Researcher: The target is a DUF6883 domain-containing protein from the Microgenomates group. Its site mixes lysine-rich helices, strands bearing both charges, and exposed hydrophobic side chains. How does an antibody Fv satisfy those polar groups while covering the greasy ones?

The target sequence is: MKLPNRRKATIKREKLTNYLLSLTHEEGKSKAKFFRGLGFNEANIAEFEQALLKIGKSNEVLEVDKTSSVYVTKYVIDGLLTSPSGKLVKVRTVWGIKIGEEIPRLISAYPSV

The starting Fv, numbered sequentially along each chain, is: VH: QVQLQESGPGLVAPSQSLSITCTVSGFSPAVHEDNWVRQPPGKGLEWLGMIRSSGSTSYNSALKSRLSISKDNSKSQVFLKMNSLHTDDTARYYCARLDFMKFQYWGQGTTLTVSS VL: DIVLTQSPASLSASVGETVTITCRASGNVSYTMAWYQQKQGKSPQLLVYYNNLLDDGVPSRFSGSGSGTQYSLKINSLQPEDFGSYYCQHASFRSVTFGGGTKLEIK

In silico complex, binder last:
């Protein structure tokens, strides 16, 4: 299956600036070192957003999680992230759809194997 | 900060079963995998298994027939059960949280001695 | 399943020396290697993840490197507090594996 409403998926700007690219966020800083090491930063944040949205739009759902939260259904989707230099890196993305809503939002992203 | 703490029986006779509880406190990220790792005295680290946020599990293939990992999200607890104990199961047992394919947070471990 | 072969099993060195510990994977792990330090009687502590990314607070004398199946942890200018055991680790969706460990002792 594919992510429900995948073409309407969104990423809050704060998820990028305050989490995935934040070197001071306690849970996100390990991810920020990785993504900045690929060349993503504040100057190309729209490129980062589009690369992550493409993973959620174009790939099959690997796992659906209805048990870790009573408020959100989570979808795990792996895909290739294109870095600013054109390099392809396999990345796992996690998307959430709140119960009673339809629009997926990015929860997290990190490299996969 | 995430904190993990193991509690278990300490001493168990051979052929009996082990039950160890990991209690997790502090901030819990949306996606994580809780793991059990053991270390026999003077030896290296051996992975036992994991439970994912979804509740799905994976086990060390050499031990899979004897292992069961479960959790109770309402109590923030992860459980290890190991059957048919023998003296080679004597070790310090850790719970540890895998995030970004690394173990950032470890419990202090609890020692299990299997002896008659 | 990936098997990690870590070497050497033990190593003696003097303060101020540079040491290197190696970890060979049975298959390509695509930079997904982490390194841990364990002091006697303590839990392991993360040093390096994703091949060469240092955890916060880890001194810059520690560095990771490698690709494919061959990975290394290097400690420049060894300090007294660096003695202990070191482990490499790989994780996939279904499994985790550790190297056999390296005990680092003062000469």
């Amino acid at each position: 299956m594919k992510l429900p409403n995948r073409r309407k998926a969104t990423i809050k700007r704060e998820k990028l600036t305050n989490y995935l690219l934040s070197l001071t966020h306690e849970e996100g800083k390990s991810k920020a070192k990785f993504f900045r090491g690929l060349g993503f930063n504040e100057a190309n944040i729209a490129e980062f957003e589009q690369a992550l949205l493409k993973i959620g739009k174009s790939n099959e759902v690997l796992e659906v999680d209805k048990t870790s939260s009573v408020y959100v259904t989570k979808y795990v989707i792996d895909g290739l992230l294109t870095s600013p230099s054109g390099k392809l890196v396999k990345v796992r993305t996690v998307w959430g759809i709140k119960i009673g809503e339809e629009i997926p939002r990015l929860i997290s992203a990190y490299p996969s194997v | 900060q995430v904190q993990l703490q193991e509690s278990g029986p300490g001493l168990v006779a051979p052929s009996q079963s082990l039950s160890i509880t990991c209690t997790v406190s502090g901030f819990s990220p949306a996606v994580h995998e809780d793991n059990w790792v053991r270390q026999p005295p003077g030896k290296g680290l051996e992975w036992l298994g994991m439970i994912r946020s979804s509740g799905s599990t994976s086990y060390n293939s050499a031990l899979k027939s004897r292992l069961s990992i479960s959790k109770d999200n309402s109590k923030s607890q992860v459980f290890l059960k190991m059957n048919s104990l023998h003296t080679d199961d004597t070790a310090r047992y850790y719970c540890a949280r895998l995030d970004f394919m690394k173990f950032q947070y470890w419990g202090q471990g609890t020692t299990l001695t299997v002896s008659s | 399943d990936i098997v990690l072969t870590q070497s050497p099993a033990s190593l003696s060195a003097s303060v101020g020396e540079t040491v290197t510990i190696t970890c060979r994977a049975s298959g390509n792990v695509s930079y997904t290697m982490a390194w841990y330090q364990q002091k006697q009687g303590k839990s392991p502590q993360l040093l390096v993840y994703y091949n060469n990314l240092l955890d916060d607070g880890v001194p810059s004398r520690f560095s990771g490197s490698g690709s494919g199946t061959q990975y290394s942890l290097k400690i420049n200018s060894l300090q007294p507090e660096d003695f202990g055991s070191y482990y490499c680790q790989h994780a996939s969706f279904r499994s985790v594996t550790f190297g056999g460990g390296t005990k680092l002792e003062i000469k």

Modeller: All structures and binding effects here are computed predictions, not measurements. Initially, heavy CDR-H2 hydrogen-bonds to target Glu63, heavy Phe100 lies against target Phe34, Tyr110 and Pro111, and light CDR-L2 meets target Lys29, Lys33 and Phe34. Each step is compared with the incumbent, the best design so far.

Researcher: How does heavy G55Y + light L53V rate for affinity?

Modeller: Negative, by prediction. Heavy Tyr55 in CDR-H2 only grazes target Thr67 and Ser68, adding bulk for little contact. Light Val53 in CDR-L2 keeps target Lys33 but loses Phe34. Light Tyr49 and Leu54 also lose hydrogen bonds to target Ser30 and Lys33. Neither substitution can be singled out.

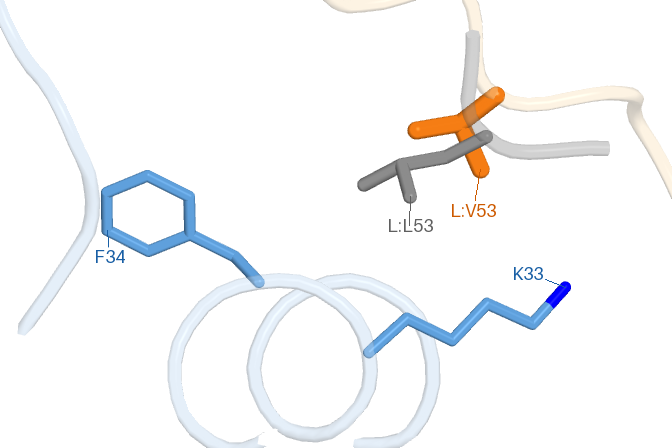
Light L53V near target Lys33 and Phe34, with the old side chain gray, the new one orange and target residues blue. Throughout, dashed lines are the polar contacts of just the one model drawn; only those that persist from model to model count as bonds in the text.

Researcher: Would heavy K102R + light L53H strengthen the grip?

Modeller: Yes, predicted binding strengthens greatly, making this the incumbent. In CDR-H3, heavy Lys102 only brushes target Ser30, whereas arginine's guanidinium hydrogen-bonds to it. Light His53 keeps target Lys33 and gives up Phe34. The light Tyr49 and Leu54 hydrogen bonds disappear here too, so they seem dispensable. The arginine's bond may help, but the pair shares the credit.

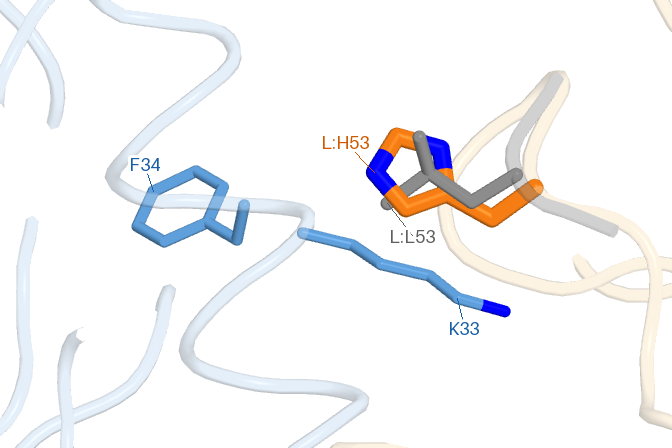
Light L53H beside target Lys33 and Phe34.

Researcher: Is heavy S56K + light Y50P + F93W deleterious?

Modeller: Yes, severely: the prediction finds no reliable binding arrangement. In the incumbent, heavy Ser56 hydrogen-bonds to target Glu63, light Tyr50 covers target Phe34 and Pro111, and light Phe93 in CDR-L3 rests on target Leu62, Glu63 and Arg92. Proline removes an aromatic face and constrains the backbone, while lysine and tryptophan need more room. Any could be responsible.

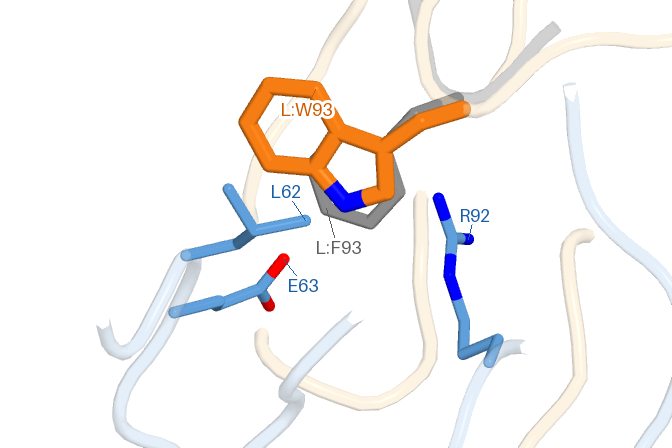
Light F93W with target Leu62, Glu63 and Arg92.

Researcher: Does heavy S53L + light H53I leave binding intact?

Modeller: No, modelled binding is badly impaired. Heavy Leu53 in CDR-H2 trades serine's hydrogen bond to target Asp65 for a backbone bond to Thr67 and packing on Ser68. Light Ile53 regains target Phe34, and other contacts appear. Perhaps that extra packing cannot repay depriving a carboxylate of its partner.

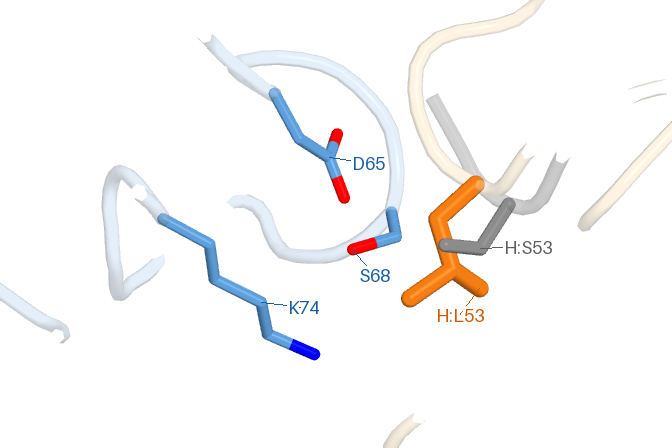
Heavy S53L among target Asp65, Ser68 and Lys74.

Researcher: Does heavy F27V + S56E weaken the interaction?

Modeller: Yes, it is expected to. Heavy Val27 in CDR-H1 loses phenylalanine's packing on target Glu27. Heavy Glu56 lies against target Glu63 without serine's hydrogen bond, pairing like charges. Heavy Arg102 also loses its bond to target Ser30.

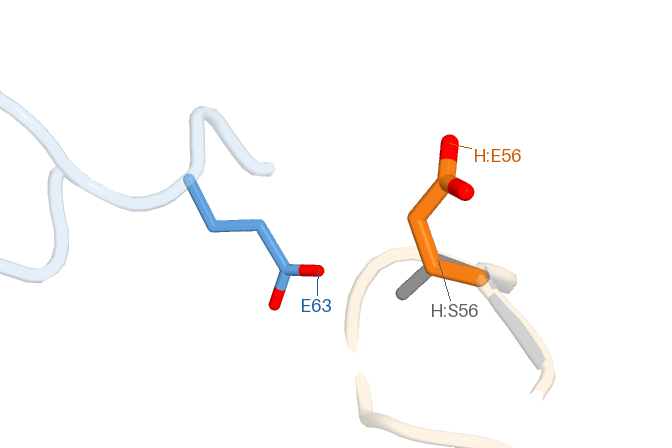
Heavy S56E next to target Glu63.

Researcher: How would you rate light Y31G + L54V + D56S?

Modeller: Strongly negative, most likely. Light Ser56 in CDR-L2 cannot keep aspartate's salt bridge to target Lys29, and light Gly31 in CDR-L1 loses tyrosine's faint contact with target Lys87. Light Val54 gains a backbone hydrogen bond to target Lys33. Removing an acid beside a basic helix is a plausible cost, though not isolated.

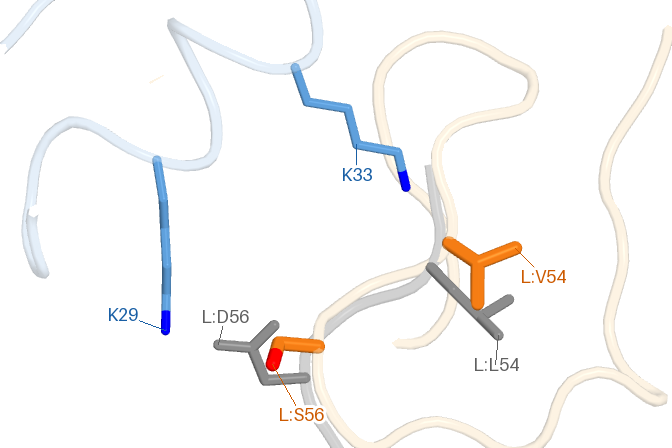
Light D56S and L54V near target Lys29 and Lys33.

Researcher: Would heavy A30T + V31F + light H53D tighten the grip?

Modeller: No, the predicted grip is far weaker. In CDR-H1, heavy Thr30 loses alanine's backbone hydrogen bond to target Lys74, while heavy Phe31 extends valine's contact with target Val94 to Glu63 and Val76. Light Asp53 hardly reaches target Lys33, forming no salt bridge, and light Asp56 now sits near the like-charged target Glu26. Broader hydrophobic contact does not rescue this combination.

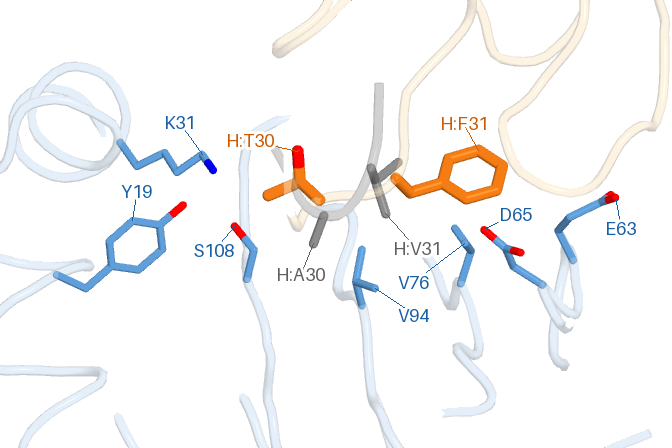
Heavy V31F and A30T amid target residues including Lys31, Glu63, Val76 and Val94.

Researcher: Is heavy A30T + light L54R harmful?

Modeller: Yes, harmful in the prediction. The backbone hydrogen bond at heavy position 30 shifts from target Lys74 to Glu27. Light Arg54, like leucine, only skims target Lys33, but brings positive charge toward it. A shifted loop or repulsion could be the cause.

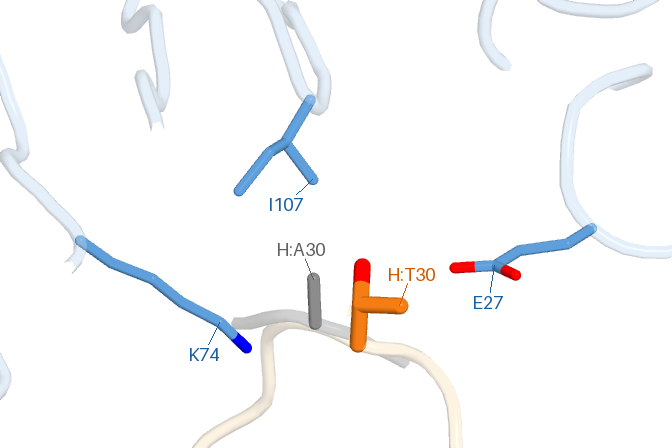
Heavy A30T with target Glu27, Lys74 and Ile107.

Researcher: Does binding survive heavy R52M + S54V + light T32A?

Modeller: No, it is predicted to suffer badly, with no dependable pose. In the incumbent's CDR-H2, heavy Arg52 forms a salt bridge with target Glu63, and heavy Ser54 hydrogen-bonds to Glu63 and, through backbone, to Thr67. Methionine and valine offer that acid neither charge nor hydroxyl. Light Ala32 also shortens the side chain resting on target Val113.

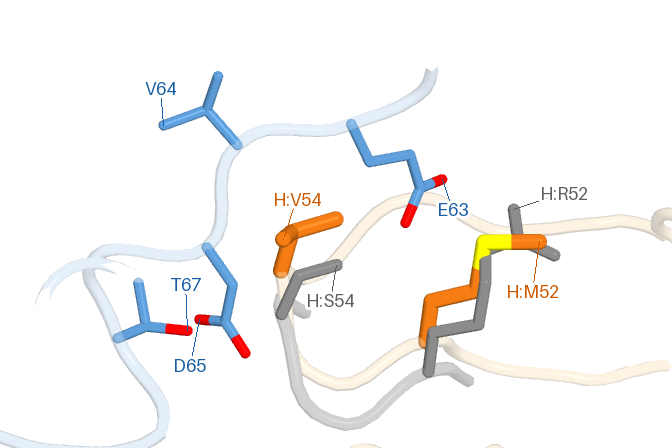
Heavy S54V and R52M beside target Glu63, Val64, Asp65 and Thr67.

Researcher: Does heavy R52K + light Y50I + R94Y loosen the interaction?

Modeller: Yes, the computed interaction weakens sharply. Heavy Lys52 keeps the charge but not the salt bridge to target Glu63, suggesting that arginine's reach and geometry matter. Light Ile50 still contacts target Phe34 and Pro111, while light Tyr94 in CDR-L3 loses a marginal contact with target Leu62. Heavy Met101 also comes away from target Pro111 and Ser112.

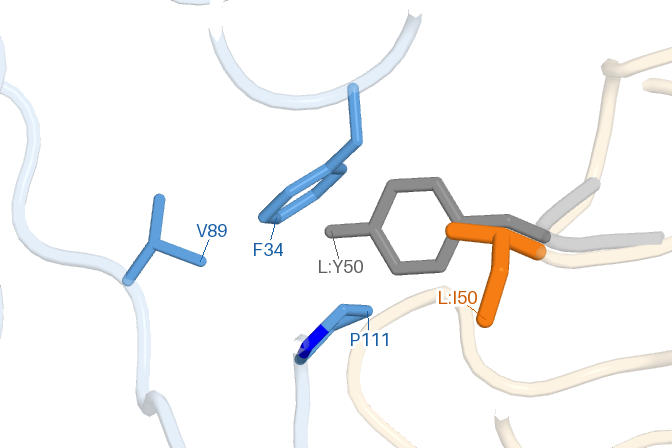
Light Y50I against target Phe34, Val89 and Pro111.

Researcher: Is heavy F27R + S54K positive, negative or null for affinity?

Modeller: Very negative, most likely, and the complex is too uncertain to assign contacts. Both additions look complementary, since heavy Phe27 lies on target Glu27 and heavy Ser54 against target Glu63 and Asp65. But lysine may be too long for serine's close fit.

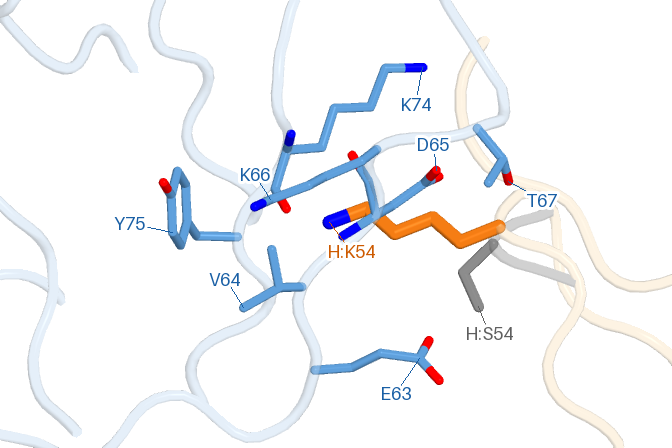
Heavy S54K laid onto the earlier design's pose, near target Glu63, Asp65, Thr67 and Lys74.

Researcher: Would light Y49W + Y50V strengthen binding?

Modeller: No, predicted binding is far weaker, without a trustworthy pose. Light Tyr49, a framework residue, normally rests on target Ser30, where tryptophan may crowd the helix. Valine at light position 50 offers target Phe34 and Pro111 much less surface than tyrosine's ring.

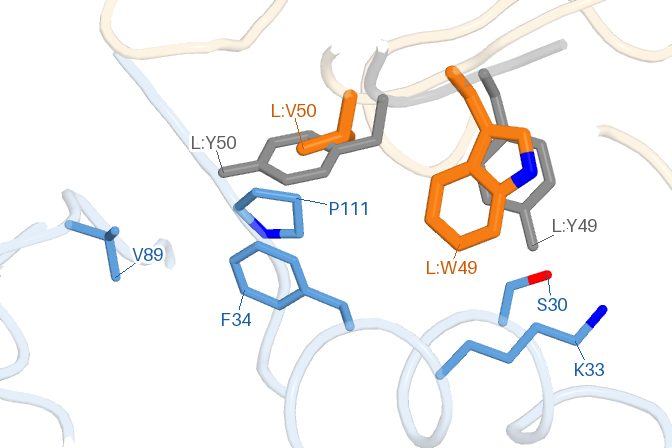
Light Y50V and Y49W with target Ser30, Lys33, Phe34, Val89 and Pro111.

Researcher: Is heavy S53L + S54N + light F93M deleterious?

Modeller: Yes, heavily so in the model, which cannot place the binder with confidence. The heavy-chain hydroxyls serving target Asp65 and Glu63 are gone, as is the light-chain ring against target Leu62 and Arg92. Asparagine can donate hydrogen bonds, but perhaps not with serine's geometry.

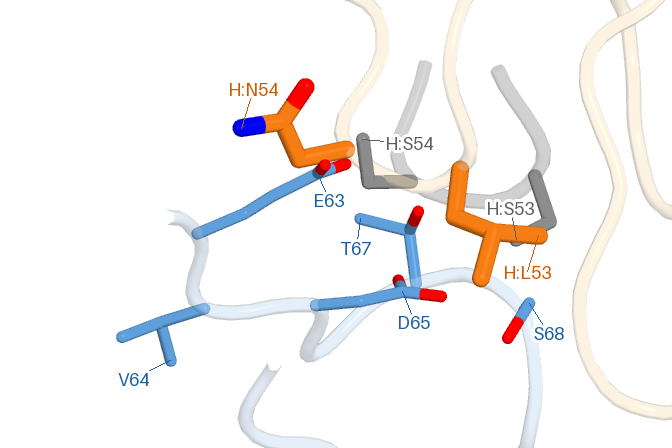
Heavy S54N and S53L near target Glu63, Asp65, Thr67 and Ser68.

Researcher: Does heavy S54Y + R102L + light S92R preserve binding?

Modeller: No, a large loss is predicted, with no settled arrangement. Heavy Tyr54 carries its hydroxyl much farther out than the serine that bonds to target Glu63. Heavy Leu102's side chain cannot hydrogen-bond to target Ser30. Light Arg92 adds bulk and charge in CDR-L3, where serine only grazes target Val113.

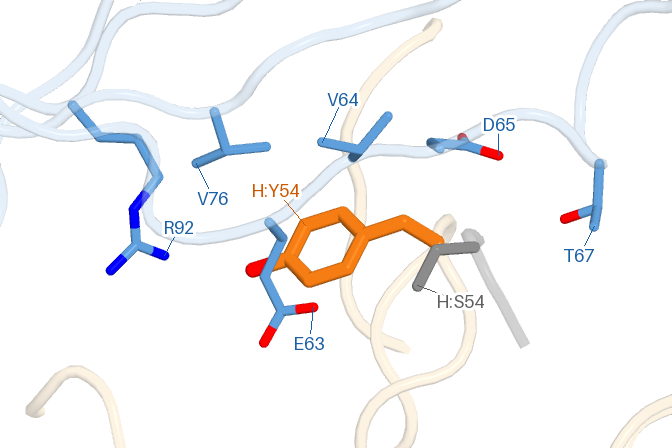
Heavy S54Y among target Glu63, Asp65, Thr67, Val76 and Arg92.

Researcher: Does heavy R102N + light Y49Q weaken the interaction?

Modeller: Yes, greatly by prediction, and no credible pose emerges. Both original residues meet target Ser30. Asparagine may be too short to replace arginine's hydrogen bond, and glutamine lacks tyrosine's flat packing face. Staying polar seems insufficient here.

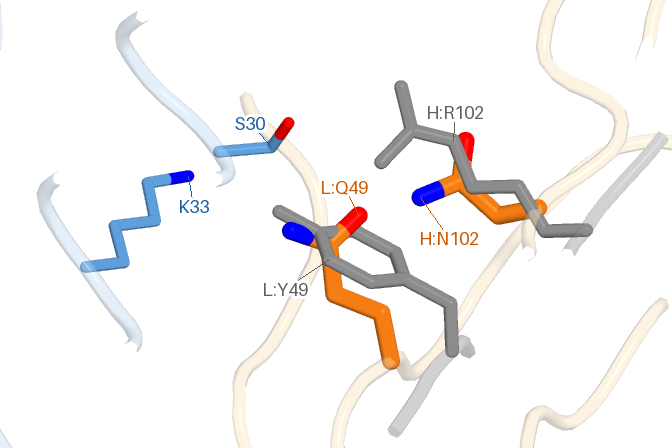
Light Y49Q and heavy R102N near target Ser30 and Lys33.

Researcher: What is your rating for heavy V31M + S54Y + F100D?

Modeller: Strongly negative, most likely, with the pose unresolved. Heavy Asp100 puts charge where phenylalanine contacts target Phe34, Tyr110 and Pro111, and heavy Met31 lengthens the side chain touching target Val94. Heavy Ser54 is again replaced by tyrosine, so this says little about position 100 alone.

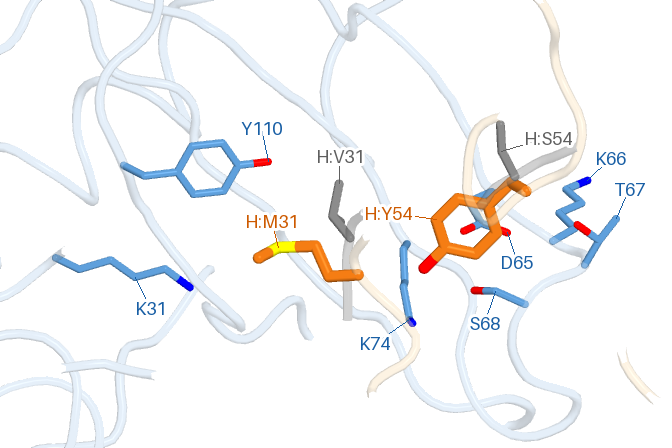
Heavy S54Y and V31M laid onto the earlier design's pose, near target Lys31, Asp65, Thr67, Lys74 and Tyr110.

Researcher: Would heavy R52Y + light N28Y + H53M strengthen the grip?

Modeller: No, the expected grip is much weaker, and no pose is convincing. Heavy Tyr52 cannot form a salt bridge with target Glu63. Light Met53 replaces the histidine lying on target Lys33, and light Asn28 in CDR-L1 has no stable contact to lose. The missing salt bridge fits the other substitutions of heavy Arg52.

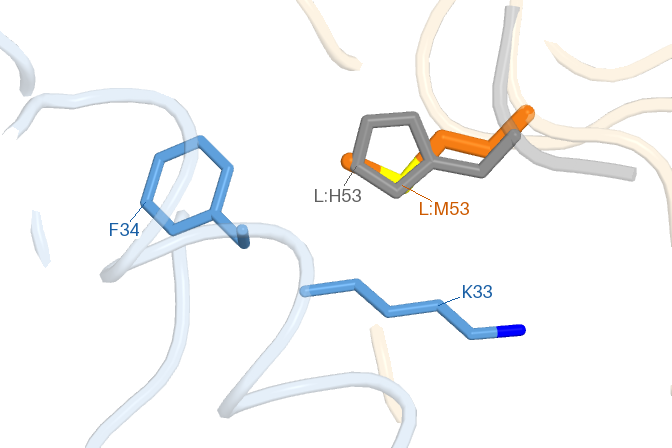
Light H53M beside target Lys33 and Phe34.

Researcher: Is heavy V31D + F100A + light N52Y deleterious?

Modeller: No, it is predicted to be advantageous and becomes the incumbent. Heavy Ala100 keeps only target Tyr110 from phenylalanine's broad footprint, heavy Asp31 leaves target Val94, and light position 52 in CDR-L2 has no lasting contact before or after. The gains lie elsewhere: light Tyr31 packs on target Phe34 and hydrogen-bonds to Lys87, while heavy Met101 moves from target Pro111 to Tyr110. Removing the ring may let the loops resettle, though no substitution is isolated.

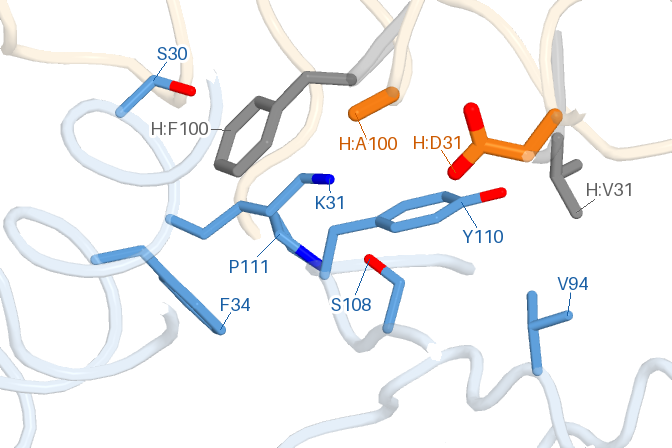
Heavy F100A and V31D with target residues including Phe34, Val94, Tyr110 and Pro111.

Researcher: Which design is best overall?

Modeller: This incumbent, carrying heavy V31D + F100A + K102R and light N52Y + L53H. It is predicted to bind far better than the start, with a confidently modelled interface.

Its sequence is: VH: QVQLQESGPGLVAPSQSLSITCTVSGFSPADHEDNWVRQPPGKGLEWLGMIRSSGSTSYNSALKSRLSISKDNSKSQVFLKMNSLHTDDTARYYCARLDAMRFQYWGQGTTLTVSS VL: DIVLTQSPASLSASVGETVTITCRASGNVSYTMAWYQQKQGKSPQLLVYYNYHLDDGVPSRFSGSGSGTQYSLKINSLQPEDFGSYYCQHASFRSVTFGGGTKLEIK

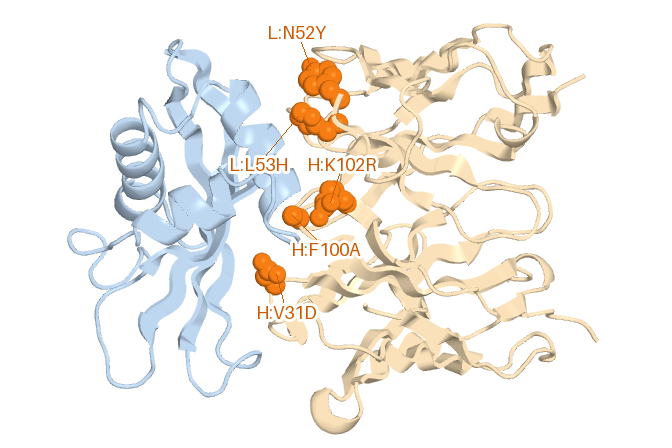
The final complex, with the target pale blue, the binder pale orange and side chains that differ from the start as orange spheres.

Researcher: What does this target want from a binder?

Modeller: With the caution that substitutions always come in groups, the predictions favor a precise polar CDR-H2: heavy Arg52 for the salt bridge to target Glu63, and small hydroxyl side chains at heavy 53, 54 and 56 for target Glu63 and Asp65.

They favor aromatic cover from the light chain, with Tyr31 and Tyr50 on target Phe34 and Pro111, Tyr49 on target Ser30, and Phe93 on target Leu62 and Arg92. Light Thr32 and His90 hold target Val113, light His53 rests on target Lys33, and light Asp56 pairs with target Lys29. Heavy position 100 can be small, sharing target Tyr110 with heavy Met101. Heavy Arg102 is worth retaining, although its bond to target Ser30 is not evident in the final interface.

They disfavor enlarging those serines, replacing heavy Arg52 even with lysine, putting an acid against target Glu63, and stripping away the light-chain rings or light Asp56's charge.